The target was an L-rhamnose mutarotase from Actinomycetes, possibly one domain of the full protein. Its site was a largely helical surface with adjoining loops, and the binder was a nanobody, numbered here sequentially along its chain.

Target sequence: METVALHTRLKPGQEEAYEAAHARIPDDLDAALRAAGVRSWRIWRSGLDLFHVVEVDDYAAMMEKMHGHPADIPWQEKMDEFLDAPLDYDSGSSAAKFVWELP

Starting nanobody: QVQLQESGGGLVQAGGSLRLSCAVSGSVSRILFYGWYRQAPGKQREFVASITRRGSIRYRDSVKGRFTISRDNAKNTVYLQMNSLKPEDTAVYYCNAIALIDDEDLTGEQYWGQGTQVTVSS

This is the structural model for those sequences.
Amino acid sequence: METVALHTRLKPGQEEAYEAAHARIPDDLDAALRAAGVRSWRIWRSGLDLFHVVEVDDYAAMMEKMHGHPADIPWQEKMDEFLDAPLDYDSGSSAAKFVWELP
Amino acid sequence: QVQLQESGGGLVQAGGSLRLSCAVSGSVSRILFYGWYRQAPGKQREFVASITRRGSIRYRDSVKGRFTISRDNAKNTVYLQMNSLKPEDTAVYYCNAIALIDDEDLTGEQYWGQGTQVTVSS
């Protein structure tokens, strides 16, 4: 069980469209994420900045399973319309550094 | 019917080069993703390289700097230029494509080729 924080950023003017797209994600994407070990995925927006908290069994394994997945590829194509920089599976460039928790 | 046909495989000496091609034919409208995978005897199929419709490219670490993926969207064709080949690159190479079949549901379908043999002799 891992908790991973991610940061992504919207293009200006895409705030409402992004939120509308997440009102309900495609059923096959939802199923694929769960099969890849995602237990929850929460996203907050502040201005153009998006902050993700992902609870997942093994984040690296989930990334490998989702790479090239037929449920994910169309979704990422749609997300590219909204995001200034897409979520990067290869480098982990979206990953935020853990700082502190209160147990 | 959608079909993927790989070509360009063969026997090559270590240090040599090969260029693989994969043409997608049939009733296909929007290809979002091309991938190259390989499988050596007794091993699991492994990822080699991919390119998305928007040009995002990923490589397996062991081939970075030696292999180059490219595509020609007008011809629905993806290429893999393989340079500085090593005996461990010996495998059947498979082409993969993901195309959008339902824009409203964002439904994608995955297609695989039959594979082309690459053999690198030492």

At the outset, the nanobody's hydrophobic side chains covered target Gly68, Pro70, Ile73 and Pro74, while its CDR2 arginines reached His67 and the acidic Glu77, Asp80 and Asp90. All structures and mutational effects were computed, not measured. Each trial was made from, and compared with, the best design so far, called the working design.

## Trial 1

L32V/L100V/L106N replaced three binder leucines. Leu32 in CDR1 lay against target Ile73, Pro74 and Glu77; in CDR3, Leu100 touched Pro74, and Leu106 touched Pro26, Trp75 and Lys78. The mutations left the predicted hold far looser, with no reliable pose. Shorter or polar side chains probably covered this hydrophobic surface poorly.

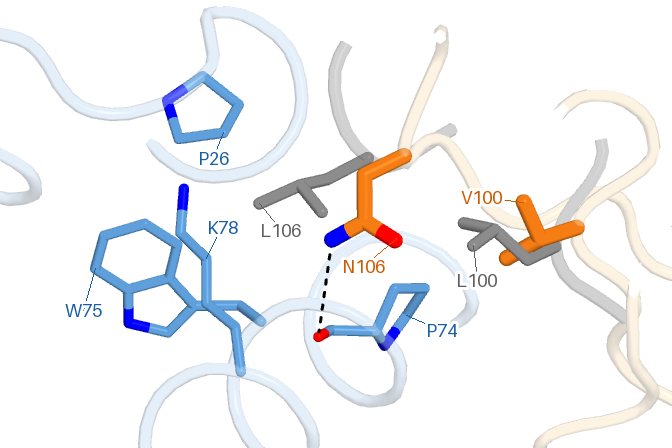
L106N and L100V near target Pro26, Pro74, Trp75 and Lys78, with old side chains gray, new ones orange and target residues blue. Only one of the repeated predictions is pictured each time, with dashes for its possible hydrogen bonds; some don't hold up in repeat predictions, and the text doesn't count them.

## Trial 2

R54P/R58Y altered two CDR2 arginines: Arg54 formed salt bridges with target Glu77 and Asp80, while Arg58 paired with Asp90 and hydrogen-bonded to His67. With these introduced, predicted binding was much weaker and the nanobody could not be placed confidently. Losing two positive charges beside acidic residues was a plausible cause.

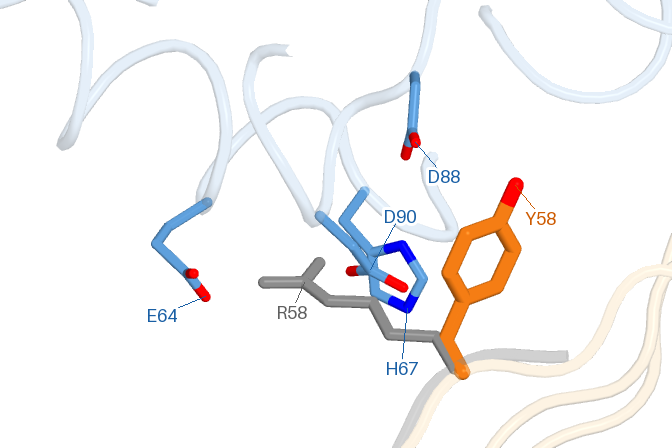
R58Y overlaid on the earlier pose, near target Glu64, His67, Asp88 and Asp90.

## Trial 3

R54E/R58N/Q110N changed the same arginines and CDR3's Gln110, which rested on target Pro70. The prediction was a large loss, without a dependable pose. Glutamate at 54 may have been repelled by the target's carboxylates, although its effect was not isolated.

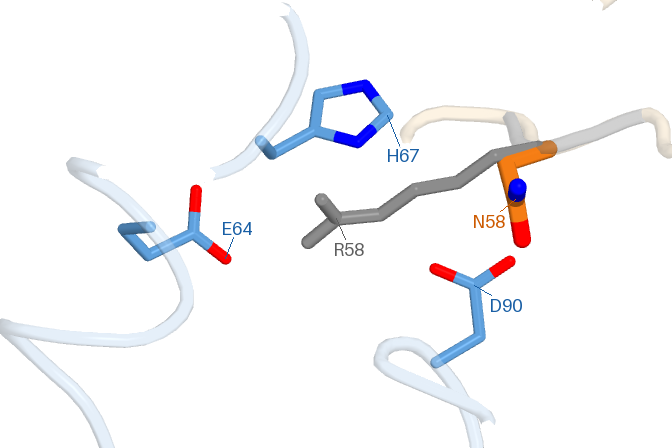
R58N overlaid on the earlier pose, near target Glu64, His67 and Asp90.

## Trial 4

L32V alone shortened the leucine that met target Ile73, Pro74 and Glu77. It loosened the modelled hold. Valine kept only the Glu77 contact, suggesting that leucine's extra length was needed to reach the hydrophobic pair.

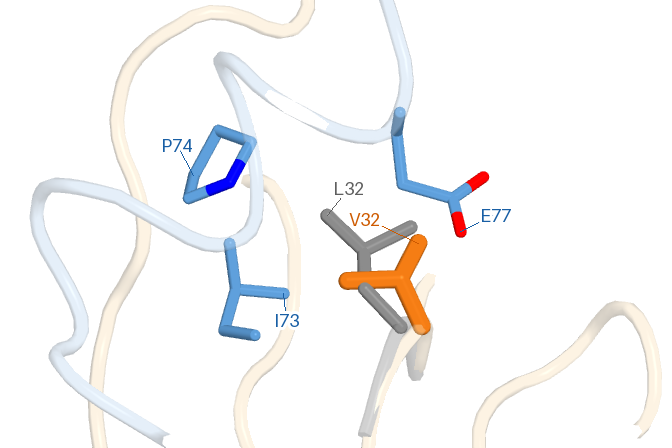
L32V beside target Ile73, Pro74 and Glu77.

## Trial 5

D105N/Q110M changed two CDR3 residues: Asp105, which grazed target Pro26, and Gln110, on Pro70. Predicted binding tightened, and both mutations entered the working design. The contacts stayed the same. Methionine may have suited the nonpolar proline ring, or removing a negative charge may have helped near an acidic surface.

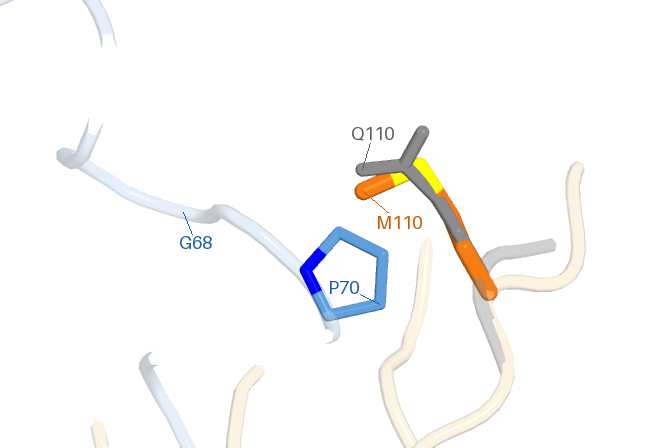
Q110M beside target Gly68 and Pro70.

## Trial 6

R54I/R58V/I98L involved Arg54, now paired with target Asp80; Arg58, engaging Glu64 and His67; and CDR3's Ile98, lying over Gly68, Pro70 and Ile73. The computed result was a large loss, and no convincing pose emerged. Aliphatic side chains could not supply the arginines' polar bonds, a likely contributor.

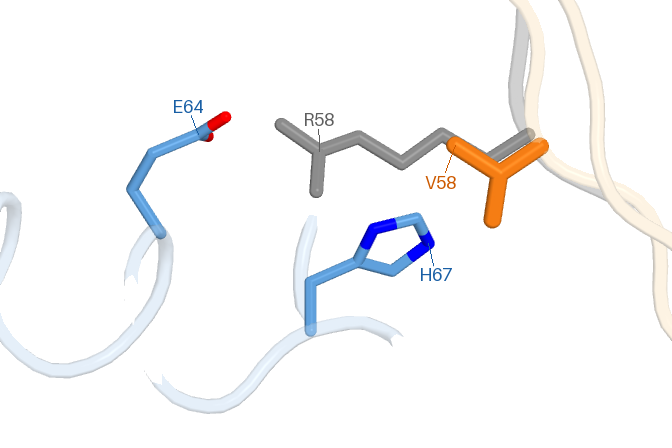
R58V overlaid on the earlier pose, near target Glu64 and His67.

## Trial 7

L100F enlarged the binder residue resting on target Pro74. The predicted grip weakened. Phenylalanine kept Pro74 and added Glu77, but binder Ile98 lost Gly68, so the ring may have disturbed neighbouring packing.

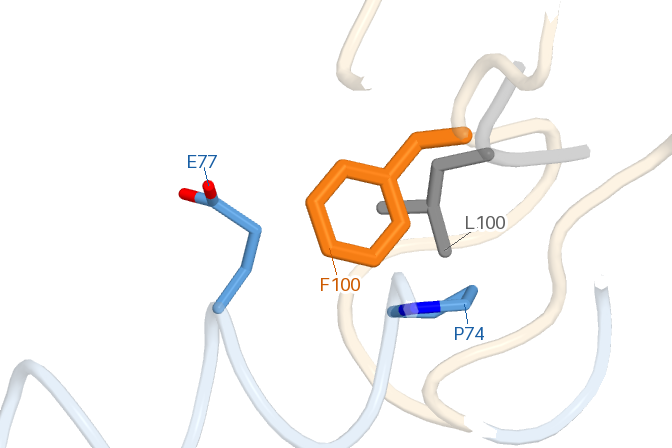
L100F beside target Pro74 and Glu77.

## Trial 8

I98V/N105R changed Ile98, over target Gly68, Pro70 and Ile73, and Asn105, at the fringe of Pro26. Expected binding held about steady, and the pair was not adopted. Valine gave up only Gly68, and arginine still just brushed Pro26, so the main packing apparently survived.

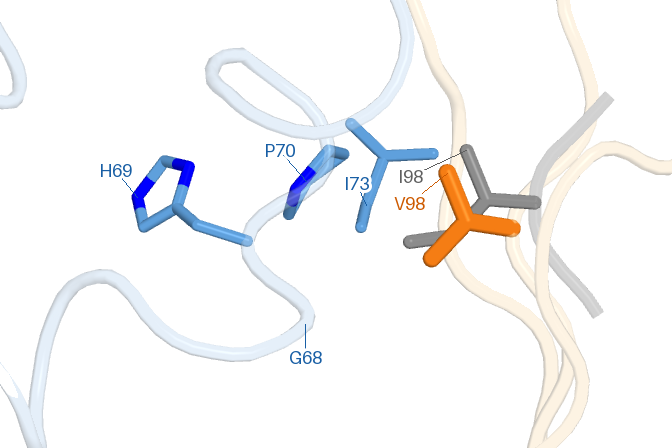
I98V beside target Gly68, His69, Pro70 and Ile73.

## Trial 9

S50T added a methyl group to the CDR2 serine that hydrogen-bonded to target His67. The prediction was a gain, and the mutation was carried forward. Threonine preserved the bond and also packed against the histidine, which probably explained the benefit.

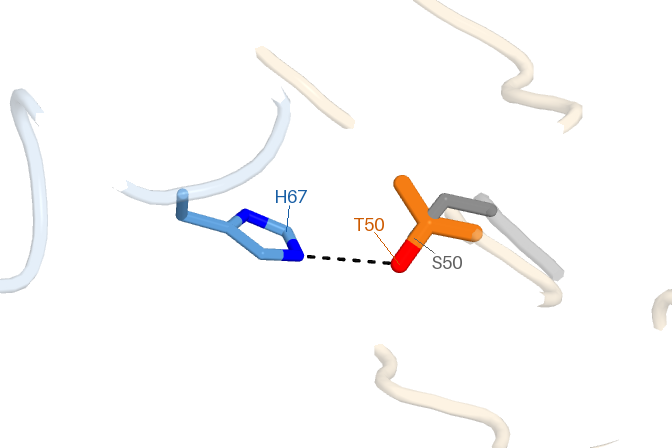
S50T beside target His67.

## Trial 10

R54S/L100V shortened Arg54, bridged to target Glu77 and Asp80, and Leu100, on Pro74. The modelled hold became far looser, leaving the pose uncertain. Lost charge pairing, reduced hydrophobic reach or both could have been responsible.

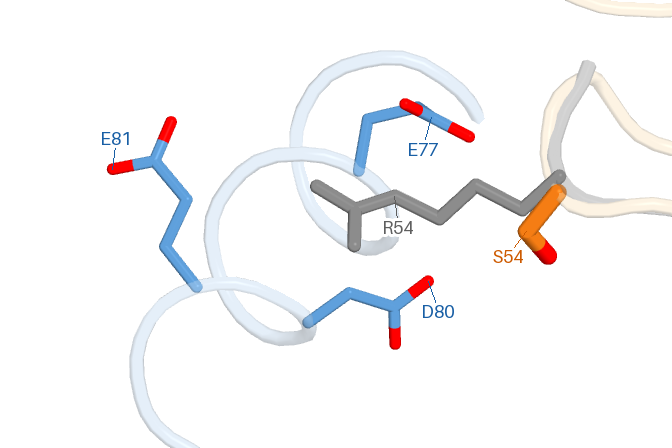
R54S overlaid on the earlier pose, near target Glu77, Asp80 and Glu81.

## Trial 11

L32F/G108M enlarged Leu32, against target Ile73, Pro74 and Glu77, and CDR3's Gly108, which made a backbone-to-backbone hydrogen bond with Pro70. Predicted binding fell sharply, with no trustworthy placement. The ring may have crowded the helix, or the close backbone approach may have required glycine.

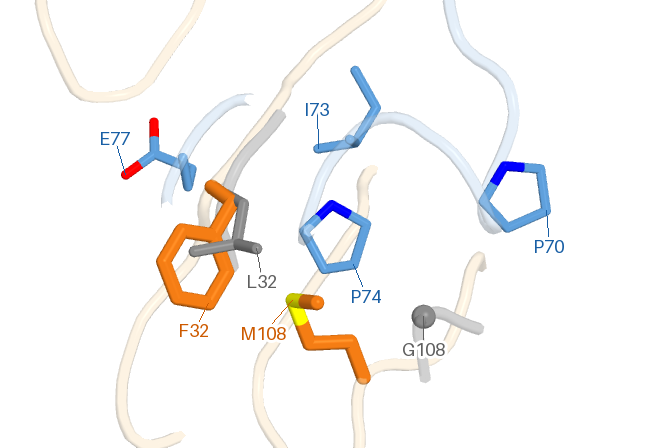
L32F and G108M overlaid on the earlier pose, near target Pro70, Ile73, Pro74 and Glu77.

## Trial 12

F33Y/R58K/T107K altered CDR1's Phe33, on target Gly68 and Ile73; Arg58, on His67, Tyr89 and Asp90; and CDR3's Thr107, which skimmed Asp28 and Pro74. The prediction was essentially no change, and the working design stood. Tyr33 and Lys107 contacted the target as their predecessors had. Lys58 lost Tyr89 and the His67 hydrogen bond, and binder Ile98 lost Gly68, but the retained Asp90 salt bridge may have sufficed.

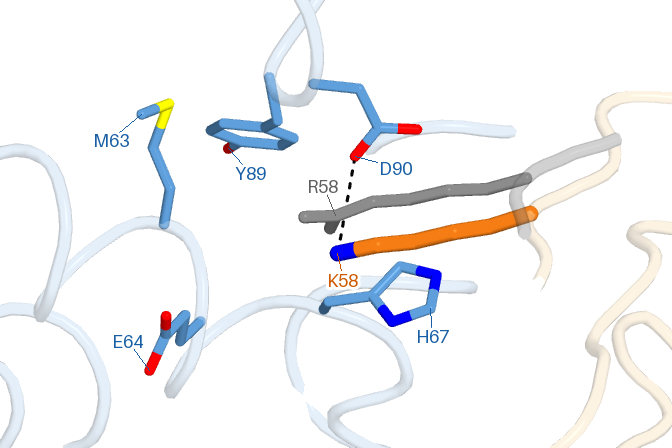
R58K beside target Met63, Glu64, His67, Tyr89 and Asp90.

## Trial 13

F33Y alone added a hydroxyl to the ring covering target Gly68 and Ile73. It left the predicted hold looser. Tyrosine kept both contacts, but the binder's framework residue Phe47 lost His67, hinting at a small rearrangement.

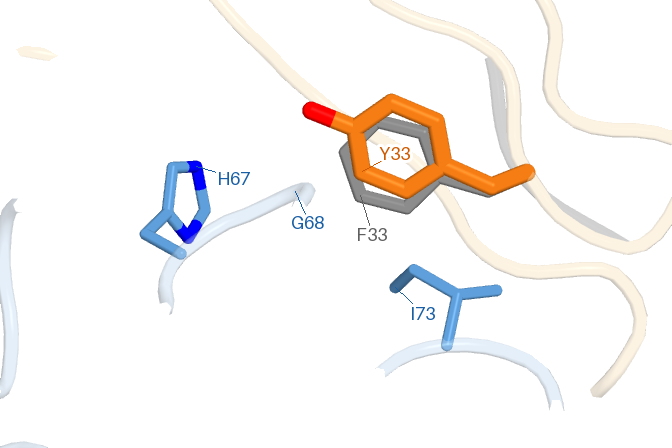
F33Y beside target His67, Gly68 and Ile73.

## Trial 14

F33L/R58K changed Phe33, on target Gly68 and Ile73, and Arg58, on His67, Tyr89 and Asp90. Modelled binding became much weaker and the pose shifted. Leucine lost Gly68, lysine lost Tyr89 and the His67 hydrogen bond, and binder Gly108 no longer bonded to Pro70. Since R58K had been tolerated in trial 12, suspicion fell on losing the flat aromatic ring, though this was not tested alone.

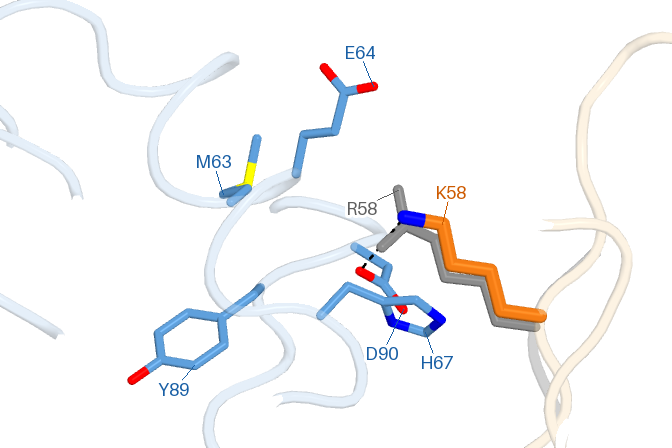
R58K beside target Met63, Glu64, His67, Tyr89 and Asp90.

## Trial 15

R30P/T50S/T107K changed CDR1's Arg30, which had no stable target contact; Thr50, bonded to and packed against target His67; and Thr107, skimming Asp28 and Pro74. The computed outcome was a gain, and all three were kept. Lys107 formed a salt bridge with Asp28, Ser50 retained only the hydrogen bond, Pro30 made no lasting contact, and binder Leu32 lost Glu77. The new bridge may have helped, perhaps with proline stiffening CDR1, but T107K had formed no such bridge in trial 12.

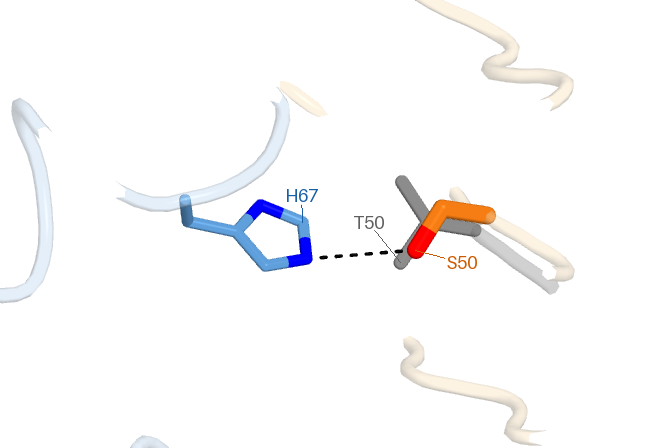
T50S beside target His67.

## Trial 16

S50N/R54Y/G108F replaced Ser50, hydrogen-bonded to target His67; Arg54, now packed against Glu77 and Asp80; and Gly108, bonded to the Pro70 backbone. The predicted hold was far looser, with no credible pose. Added bulk at two small positions and the lost positive charge were all possible causes.

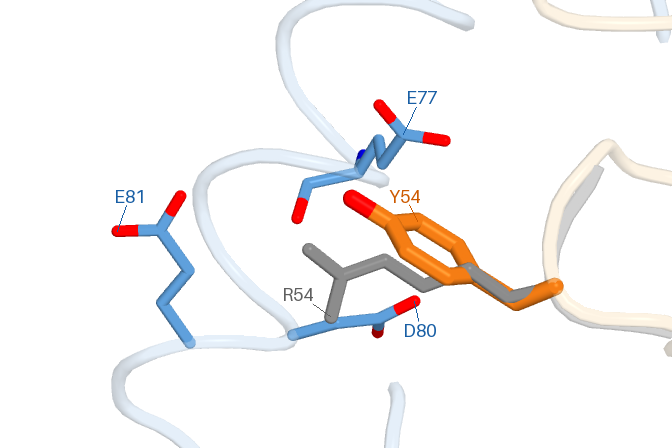
R54Y overlaid on the earlier pose, near target Glu77, Asp80 and Glu81.

## Trial 17

F33Y was made in the updated working design, where Phe33 touched target His67, Gly68 and Ile73. Predicted binding stayed about level, and phenylalanine was retained. Tyrosine kept Gly68 and Ile73 but not His67. The hydroxyl again offered no evident benefit, though the contacts did not explain the difference from trial 13.

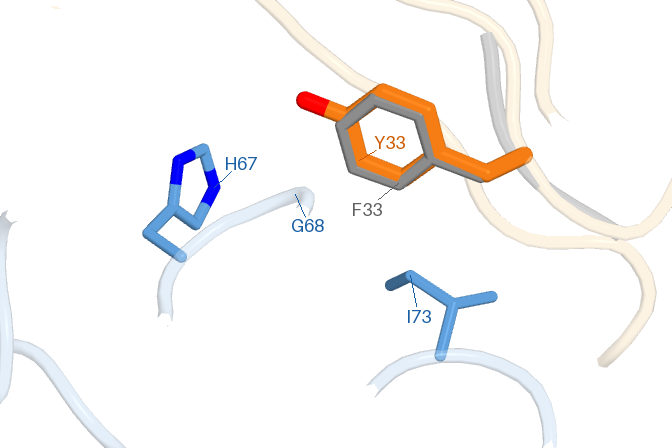
F33Y beside target His67, Gly68 and Ile73.

## Trial 18

L32R/G108N changed Leu32, on target Ile73 and Pro74, and Gly108, bonded to the Pro70 backbone. The prediction was a large loss, without a settled pose. A charge on the hydrophobic patch or a side chain at the glycine position could each have been disruptive.

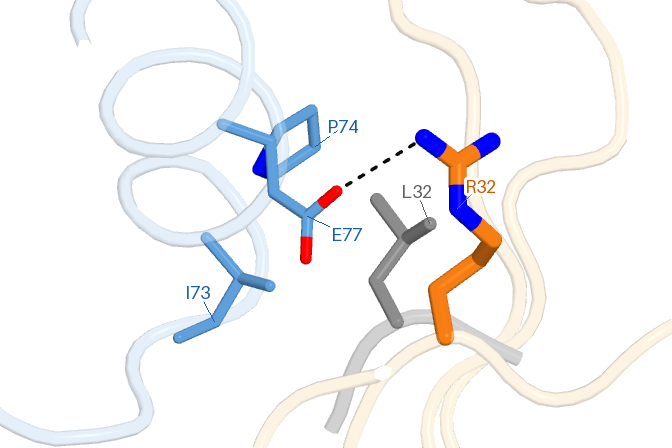
L32R overlaid on the earlier pose, near target Ile73, Pro74 and Glu77.

## What the predictions favored

The best design came from trial 15 and differed from the start by R30P/D105N/T107K/Q110M. It was predicted to bind far better than the starting nanobody, through a confidently modelled interface.

Final sequence: QVQLQESGGGLVQAGGSLRLSCAVSGSVSPILFYGWYRQAPGKQREFVASITRRGSIRYRDSVKGRFTISRDNAKNTVYLQMNSLKPEDTAVYYCNAIALIDDENLKGEMYWGQGTQVTVSS

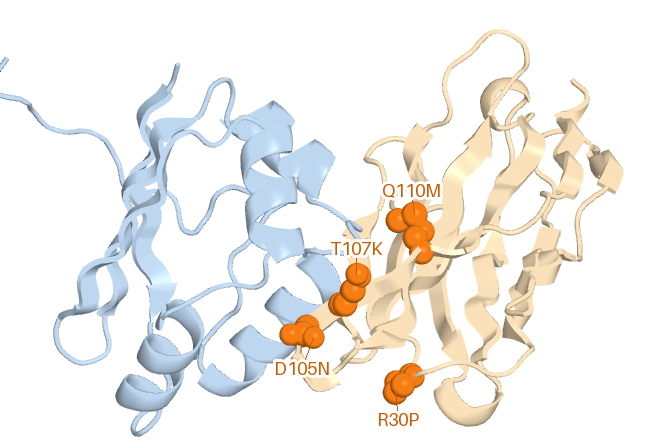
The final complex, with the target pale blue, the binder pale orange and side chains that differ from the start as orange spheres.

The predictions favored closely fitted hydrophobic side chains over target Gly68, Pro70, Ile73 and Pro74: binder Leu32, Phe33, Ile98, Leu100 and Met110, with Leu106 reaching Pro26, Trp75 and Lys78. Size mattered, since valine at 32 and phenylalanine at 100 each weakened predicted binding on their own, while tyrosine at 33 was neutral at best.

Around this patch, they favored positive binder residues facing target carboxylates: Arg53 at Glu77, Arg54 at Glu77 and Asp80, Arg58 at Glu64 and Asp90, and Lys107 at Asp28. Target His67 was served by binder Phe47, Arg58 and a small hydroxyl-bearing residue at 50, where threonine outperformed serine in the only isolated comparison.

The changes to avoid were replacing Arg54, removing the positive charge at 58, and adding a side chain to Gly108, whose backbone bonded to target Pro70. Each always accompanied a large predicted loss, although none was tested alone.